# Mutating a minibinder against a Haloprofundus RiPP protein

An arginine on a target loop marked one end of the binding site, which continued across neighbouring strands bearing both polar and hydrophobic side chains. The target was a CGCGG family rSAM-modified RiPP protein from Haloprofundus, and the binder was a 92-residue minibinder.

Target sequence: MTSVTHDEVESITDRVHHNSWSANLEKPQHAADRELVVAQAKDAVEHTASDHHVNLVTHGDHGHPETYLFAELEAAFGNDATWEYVEQCGCGGHVTRVHVQ

Starting binder sequence: SIKEQIRDFKELIDQGEESAIFMLRLQFRDIVEEADGQNEELQELKDEFYEALKEALKKQGIEEARRVAKEYYRKLKRLLRDQGLLDEDDED

Computed backbone of the complex, before any changes:
């Protein structure tokens, strides 16, 4: 797995989701690379159709997503989406639900 | 659609990683709420799945948890079909 910048990040999904879904951002490569978590979180939101949500499950090693992810979501999607913190998964990951408008 | 959510559930099973297995609880909950959050049979199946998955992870590990997940994928599809909420059977 290559750690990449936002410009060349592999897509976390192979399709636009016309349903509410969950993106797994707590794989081993995510543990080592917070920039990858952020980039693929944005990719997941971009692959979510309007009027649906995606649950972004981010690796617990990076702490609560409000400390690093929410600012990035605001910068990228502040006019097009809203989000809230949902819960910490039993796996230790943190769940942010992003509603695409 | 519920059909797409069922596909997403299967995709999590197929990833096979521990993180994906834990996320199945989240996906199952979303499917139940989308289908009919007040449906007692769906809620009971969800609770049953959660307990079976927890026991498998605690006692046996990831391989047994995947087996449990596949079992409940089939049970969920069957229940949704029985309730008229899923017509597709090509994914069996």
């Amino acid at each position: 797995m290559t750690s990449v910048t936002h410009d060349e990040v592999e897509s976390i999904t192979d399709r636009v989701h016309h349903n509410s879904w969950s993106a797994n951002l707590e794989k081993p490569q995510h543990a080592a690379d917070r920039e990858l978590v952020v980039a693929q979180a944005k990719d997941a939101v971009e692959h979510t159709a309007s009027d649906h949500h995606v649950n972004l499950v981010t690796h617990g090693d990076h702490g609560h997503p409000e400390t690093y992810l929410f600012a990035e979501l605001e910068a990228a999607f502040g006019n097009d989406a809203t989000w809230e913190y949902v819960e910490q998964c039993g796996c230790g990951g943190h769940v942010t639900r992003v509603h695409v408008q | 659609s519920i059909k797409e959510q069922i596909r997403d559930f299967k995709e999590l099973i197929d990833q096979g990683e521990e993180s994906a297995i834990f996320m199945l609880r989240l996906q199952f909950r979303d499917i139940v709420e989308e289908a009919d959050g007040q449906n007692e049979e769906l809620q009971e199946l969800k609770d049953e799945f959660y307990e079976a998955l927890k026991e498998a992870l605690k006692k046996q590990g990831i391989e047994e948890a995947r087996r449990v997940a596949k079992e409940y994928y089939r049970k969920l599809k069957r229940l949704l079909r029985d309730q008229g909420l899923l017509d597709e059977d090509d994914e069996d």

All structures and outcomes here were computed, and none was confirmed by experiment.

At the start, the binder's helix 1 lay along the target loop carrying that arginine, R15, while helix 2 crossed the strands. Below, target residues are always labelled as such, and all others belong to the binder.

## E4→D + M23→L + R25→K

In helix 1, E4 rested against target H18 and N19. In helix 2, M23 covered target S22, A23, N24 and V57, and R25 grazed target G90. The predicted affinity conferred by these mutations exceeded that of the starting design, and the variant became the running best.

D4 kept target N19, L23 kept target S22, N24 and V57, and K25 made no lasting contact. The less flexible leucine may have suited the strands, but this variant could not separate the mutations.

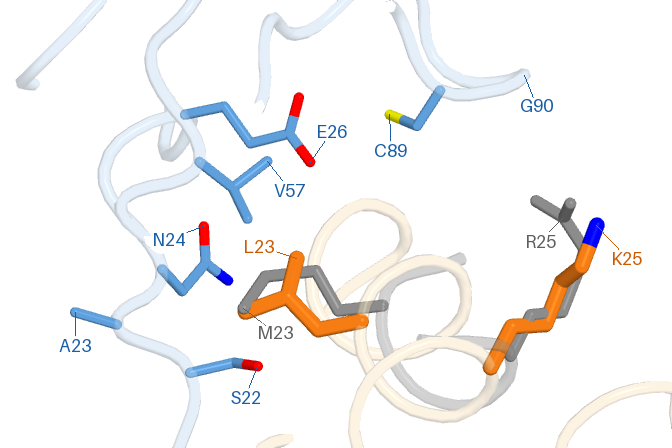
M23→L and R25→K near target S22, N24, V57 and G90, with old side chains gray, new ones orange and target residues blue. Dashes in these pictures mark polar contacts in a single prediction; the text follows the consensus of the predictions, so the two can differ.

## D4→V + D8→I + Q15→R

Along helix 1, D4 touched target N19, D8 formed a salt bridge with target R15 and hydrogen bonds to target H17 and N19, and Q15 hydrogen-bonded to target N24. With these mutations introduced, binding was predicted to weaken sharply.

No reliable complex emerged. Isoleucine cannot make aspartate's polar bonds, a plausible cause, although the other mutations may have contributed.

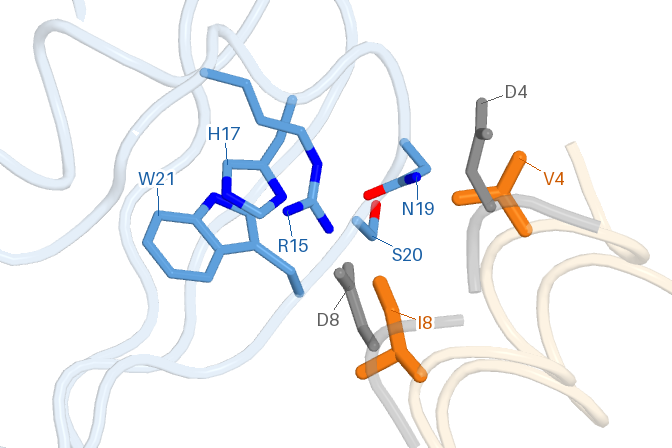
D8→I and D4→V beside target R15, H17 and N19.

## S1→Y

The N-terminal S1 only brushed target H18 and N19. In the model, the S1→Y variant seemed to bind less strongly than the running best.

Y1 leaned on target H52, and E34 gained a hydrogen bond to target S20. These added contacts did not explain the decline.

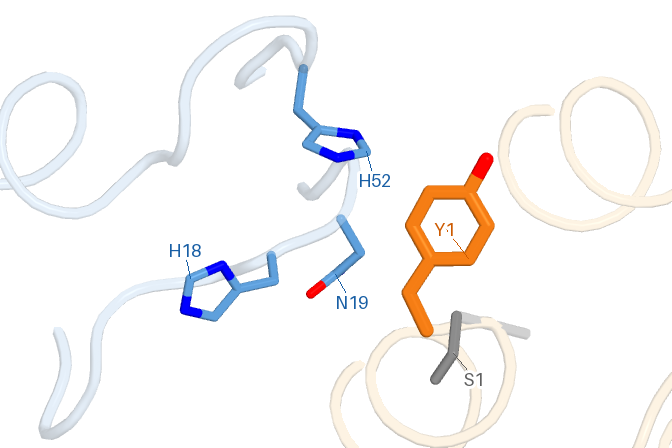
S1→Y with target H18, N19 and H52.

## Q5→R

Q5, in helix 1, sat against target N19. The computed affinity with Q5→R trailed that of the running best by a wide margin.

The binder could no longer be placed with confidence. A longer, positive side chain may have fitted poorly beside a loop already carrying target R15.

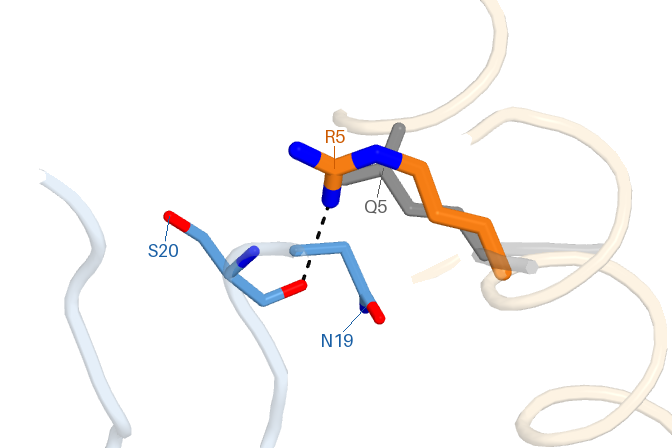
Q5→R next to target N19 and S20.

## I2→T

I2, early in helix 1, had no consistent contact with the target. When I2→T was introduced, modelled binding improved, and the mutation was carried forward.

T2 also stayed off the target. Elsewhere, E34 gained a hydrogen bond to target S20 and E17 left target K27. The benefit was probably indirect, and that bond alone could not account for it, having also appeared with S1→Y.

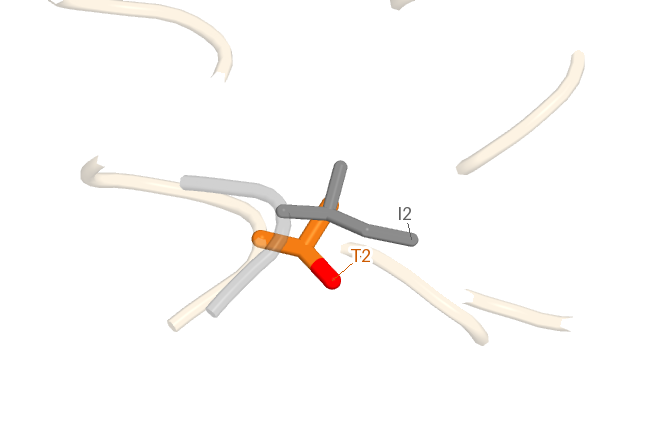
I2→T, with no target residue near enough to draw.

## S19→K

S19, in helix 2, hydrogen-bonded to target N24 and lay against target E26 and V57. The S19→K variant appeared, by prediction, to bind less strongly than the running best.

K19 stayed against target E26 and hydrogen-bonded to target H59, but lost target N24 and V57. A compact fit apparently mattered more than offering the glutamate an opposite charge.

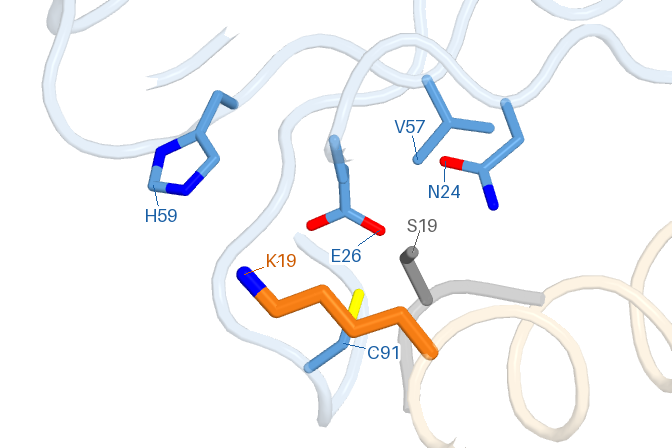
S19→K among target N24, E26, V57 and H59.

## F22→V

The ring of F22, in helix 2, rested on target E87, C89 and V95. The predicted affinity with F22→V roughly equalled that of the running best, which kept its phenylalanine.

V22 met target V57 and C89, while R7 lost touch with target R15 and D8 lost its bond to target H17. A smaller hydrophobic group seemed adequate for this patch.

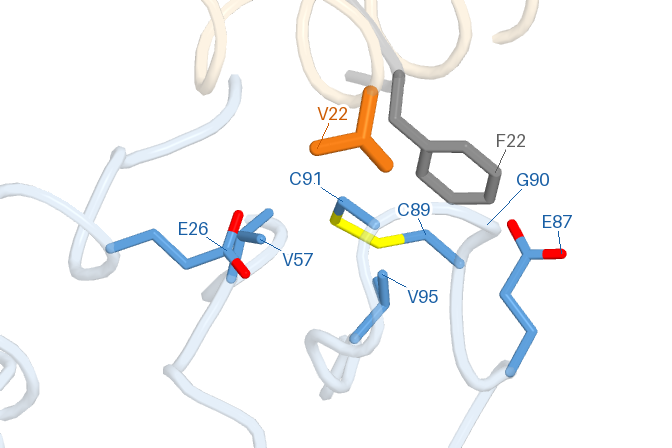
F22→V facing target V57, E87, C89 and V95.

## E34→R

E34, further along helix 2, hydrogen-bonded to target S20. Introducing E34→R was predicted to weaken binding.

R34 only skimmed target H52, and E17 returned to target K27. The likely cost was the loss of a carboxylate that could accept a hydrogen bond from the serine.

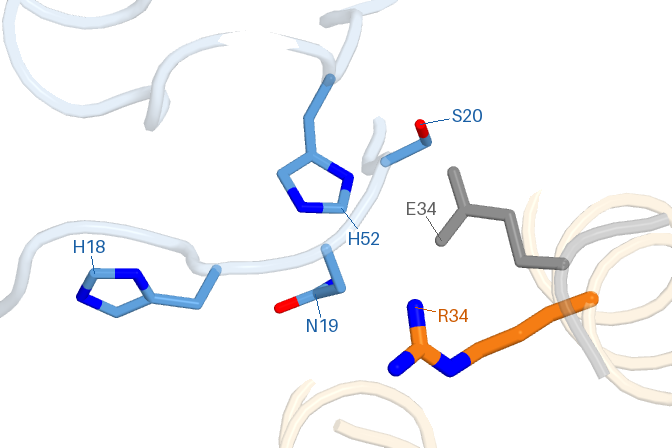
E34→R near target S20 and H52.

## E11→Q

E11, in helix 1, formed a salt bridge with target R15. The E11→Q variant seemed to bind less tightly than the running best in the model.

Q11 hardly reached the arginine. Because glutamine is about the size of glutamate, the missing charge was the probable cause.

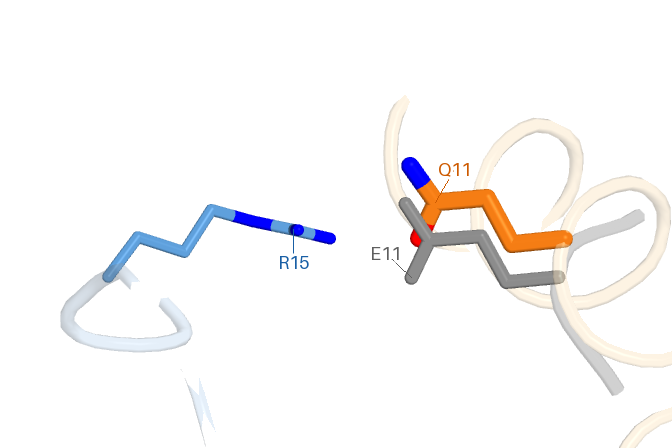
E11→Q opposite target R15.

## D30→T

D30, in helix 2, lay against target H53 and hydrogen-bonded to both it and target N55. The modelled affinity conferred by D30→T fell below that of the running best.

T30 touched target S20 instead, and E11 came near the like-charged target D14. Threonine's hydroxyl presumably could not bridge the strand residues as the carboxylate had.

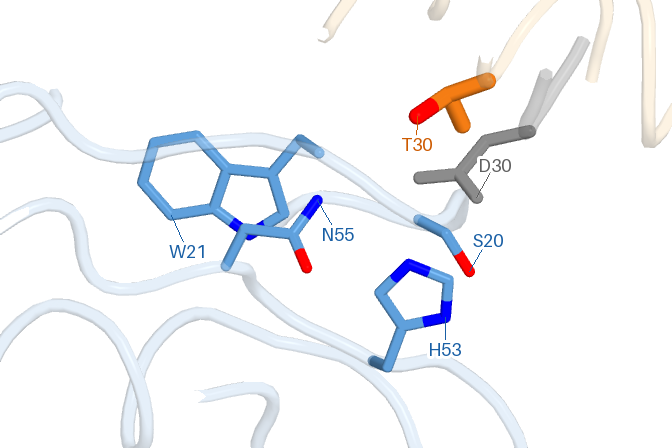
D30→T with target S20, H53 and N55.

## S19→D

This mutation replaced the serine that bonded to target N24 and touched target E26 and V57. With S19→D in place, binding was predicted to weaken greatly.

D19 kept the hydrogen bond but set a negative charge beside target E26. Repulsion probably explained why it fared worse than lysine, and together the variants suggested a need for a small, neutral residue.

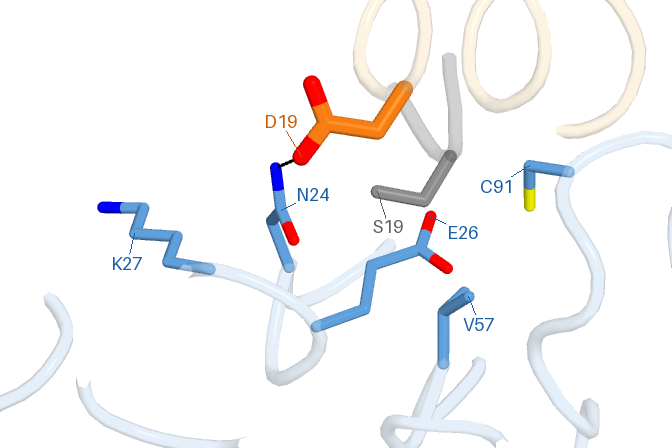
S19→D beside target N24, E26 and V57.

## L23→Y

L23 sat over target S22, A23, N24 and V57, in the middle of the site. By computation, the L23→Y variant appeared to bind far less strongly than the running best.

No dependable binding arrangement was found. A rigid aromatic ring was probably too bulky for a space that had accepted methionine and leucine.

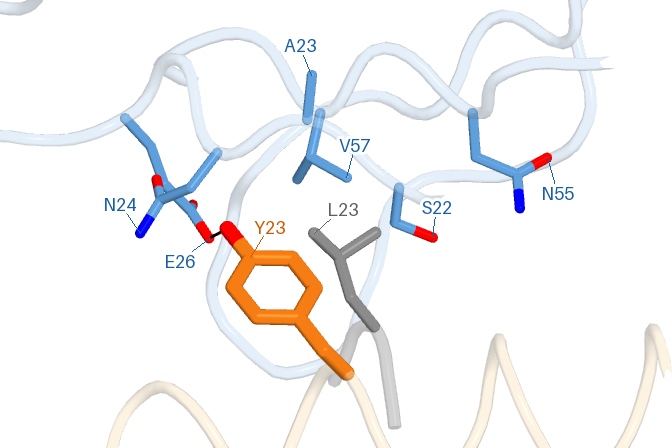
L23→Y over target S22, A23, N24 and V57.

## D4→E

D4 made only glancing contact with target N19, and this mutation restored the starting residue. The predicted affinity with D4→E trailed that of the running best.

E4 lay more fully against target N19, so the contacts offered no clear explanation. The reversal did suggest that E4→D had contributed to the first variant's gain.

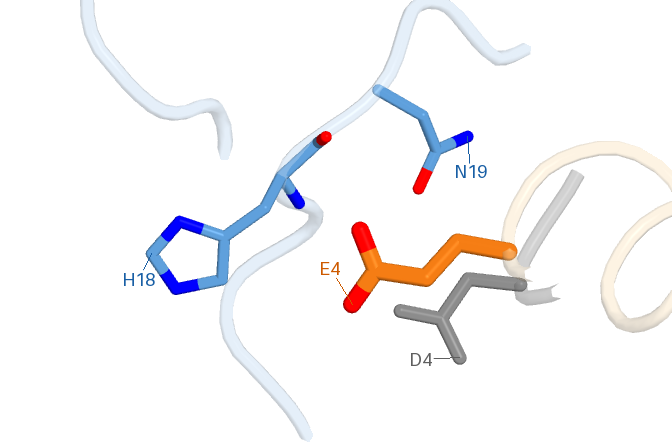
D4→E alongside target H18 and N19.

## L12→Y

L12, in helix 1, scarcely reached target S22. Once L12→Y was introduced, computed binding improved, and this variant became the running best.

Y12 settled against target S22 and hydrogen-bonded to its backbone, while Q27 gained a bond to the backbone of target S20. Tyrosine seemed to offer both the reach and the polar tip that leucine lacked.

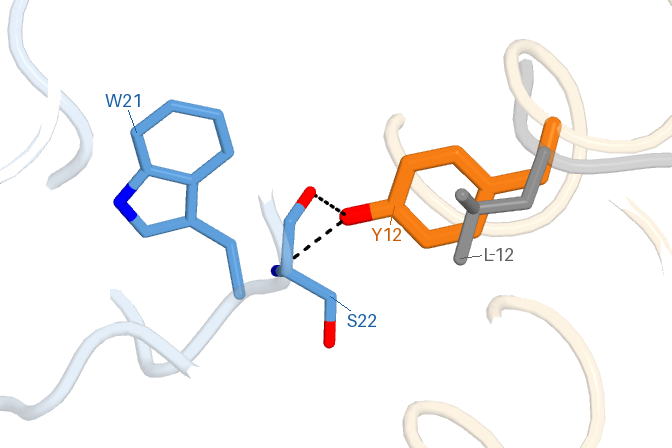
L12→Y near target W21 and S22.

## E34→D

E34→D shortened the side chain bonded to target S20 without changing its charge. The variant seemed, in the prediction, to bind more weakly than the running best.

D34 lost the bond and merely grazed the serine. Taken with E34→R, this suggested that the position needed both an acceptor and the length to deliver it.

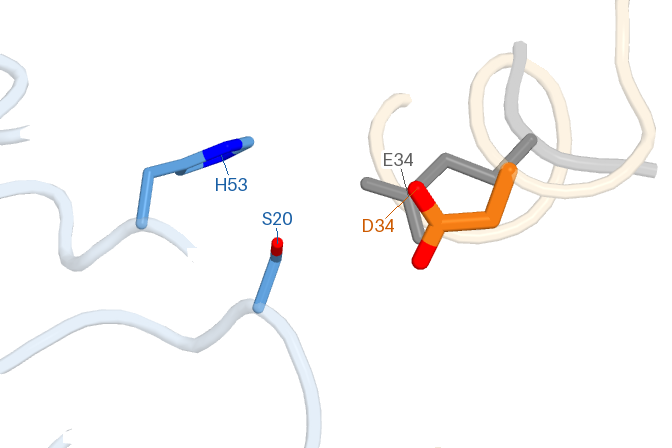
E34→D with target S20 and H53.

## S1→L + S19→E + A20→H

S1 now shared a backbone hydrogen bond with target H18. S19 bonded to target N24 and touched target E26, and neighbouring A20 brushed target N24. With all three mutations, binding was predicted to weaken markedly.

L1 lost steady contact, E19 only grazed target E26, H20 took over the bond to target N24, and Q27 released target S20. An acid at position 19 was again a suspect, though its share was not isolated.

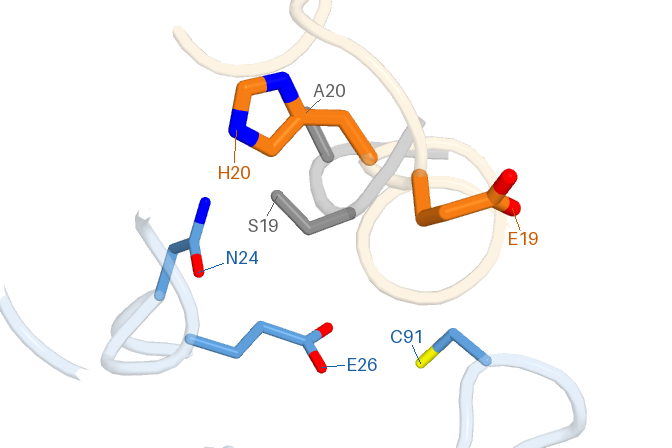
S19→E and A20→H near target N24 and E26.

## Q5→E + D8→N + L23→R

Q5 touched target N19, D8 engaged target R15, H17 and N19, and L23 covered target S22, N24 and V57. The modelled variant appeared to bind much less strongly than the running best.

Its position on the target was uncertain. Removing the D8 charge or pushing arginine toward the hydrophobic target V57 could have been responsible, and Q5→E could not be excluded.

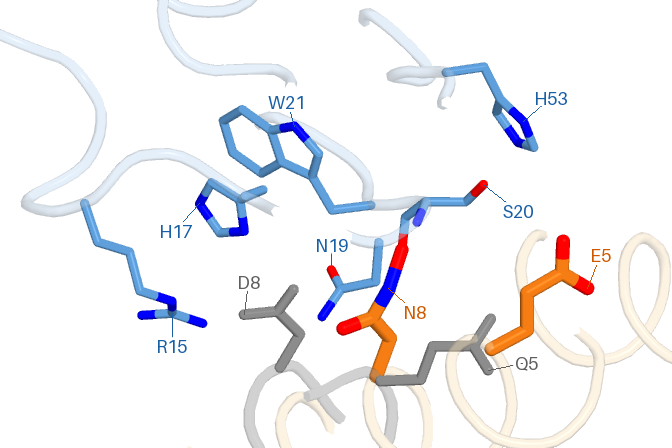
D8→N and Q5→E beside target R15, H17 and N19.

## Q27→M

Q27, in helix 2, hydrogen-bonded to the backbone of target S20. The expected affinity with Q27→M fell short of that of the running best.

M27 made only faint contact with target S22, and F22 lost target C89 and V95. A new salt bridge from D30 to target R97 apparently could not offset the lost amide bond and packing.

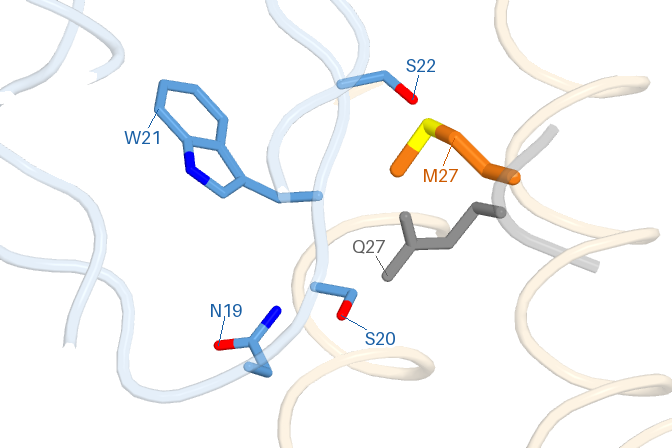
Q27→M next to target S20, W21 and S22.

## Y12→R

Y12 both rested on target S22 and bonded to its backbone. When Y12→R was introduced, predicted binding weakened.

R12 kept the bond but lost the packing, and Q27 let go of target S20, although L23 regained target A23. The ring therefore seemed to contribute beyond its hydrogen bond.

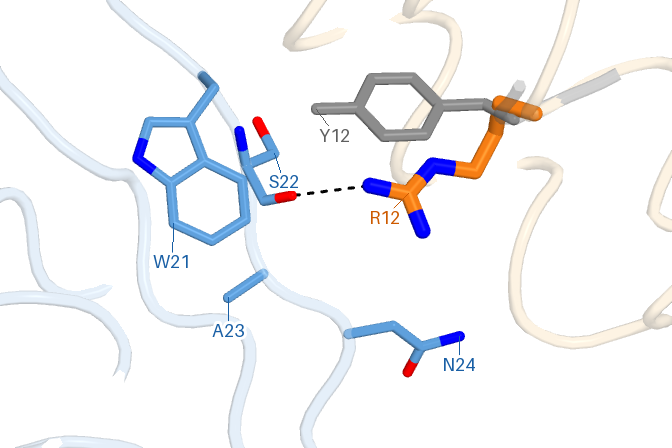
Y12→R with target S22, A23 and N24.

## I2→T + E4→D + L12→Y + M23→L + R25→K

The overall best design carried these five mutations. Its interface was modelled with confidence, and its predicted binding was far better than that of the starting design.

Final binder sequence: STKDQIRDFKEYIDQGEESAIFLLKLQFRDIVEEADGQNEELQELKDEFYEALKEALKKQGIEEARRVAKEYYRKLKRLLRDQGLLDEDDED

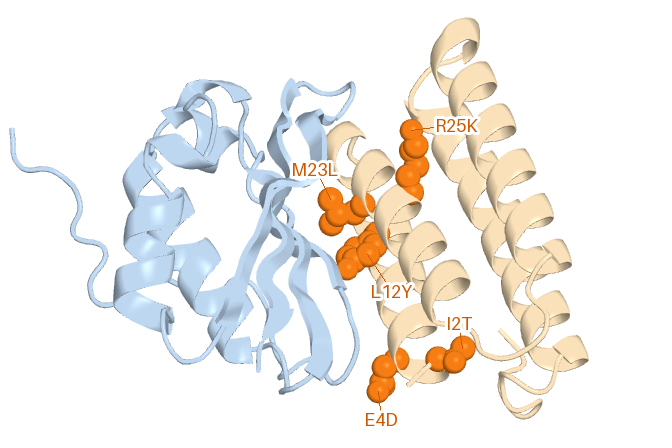
The whole final complex, with the target pale blue, the binder pale orange and side chains that differ from the start as orange spheres.

## What this target wanted from a binder

On helix 1, the predictions favored acids facing target R15: E11, and probably D8, which was only mutated alongside other residues. They preferred a short acid at position 4 and glutamine over arginine at 5, both beside target N19, and tyrosine at 12 to cover target S22 and bond to its backbone. Serine outperformed tyrosine at position 1, and threonine helped at 2 without steady target contact.

On helix 2, they favored a small, neutral hydrogen-bonding residue at 19 and a medium, nonaromatic hydrophobic residue at 23, while position 22 accepted phenylalanine or valine. Q27 and E34 supplied polar groups long enough to reach target S20, and D30 bridged target H53 and N55.

The predictions argued against charge at position 19, especially an acid beside target E26, against a bulky ring at 23, and against shortening or removing the polar groups that reached target R15, S20, H53 and N55.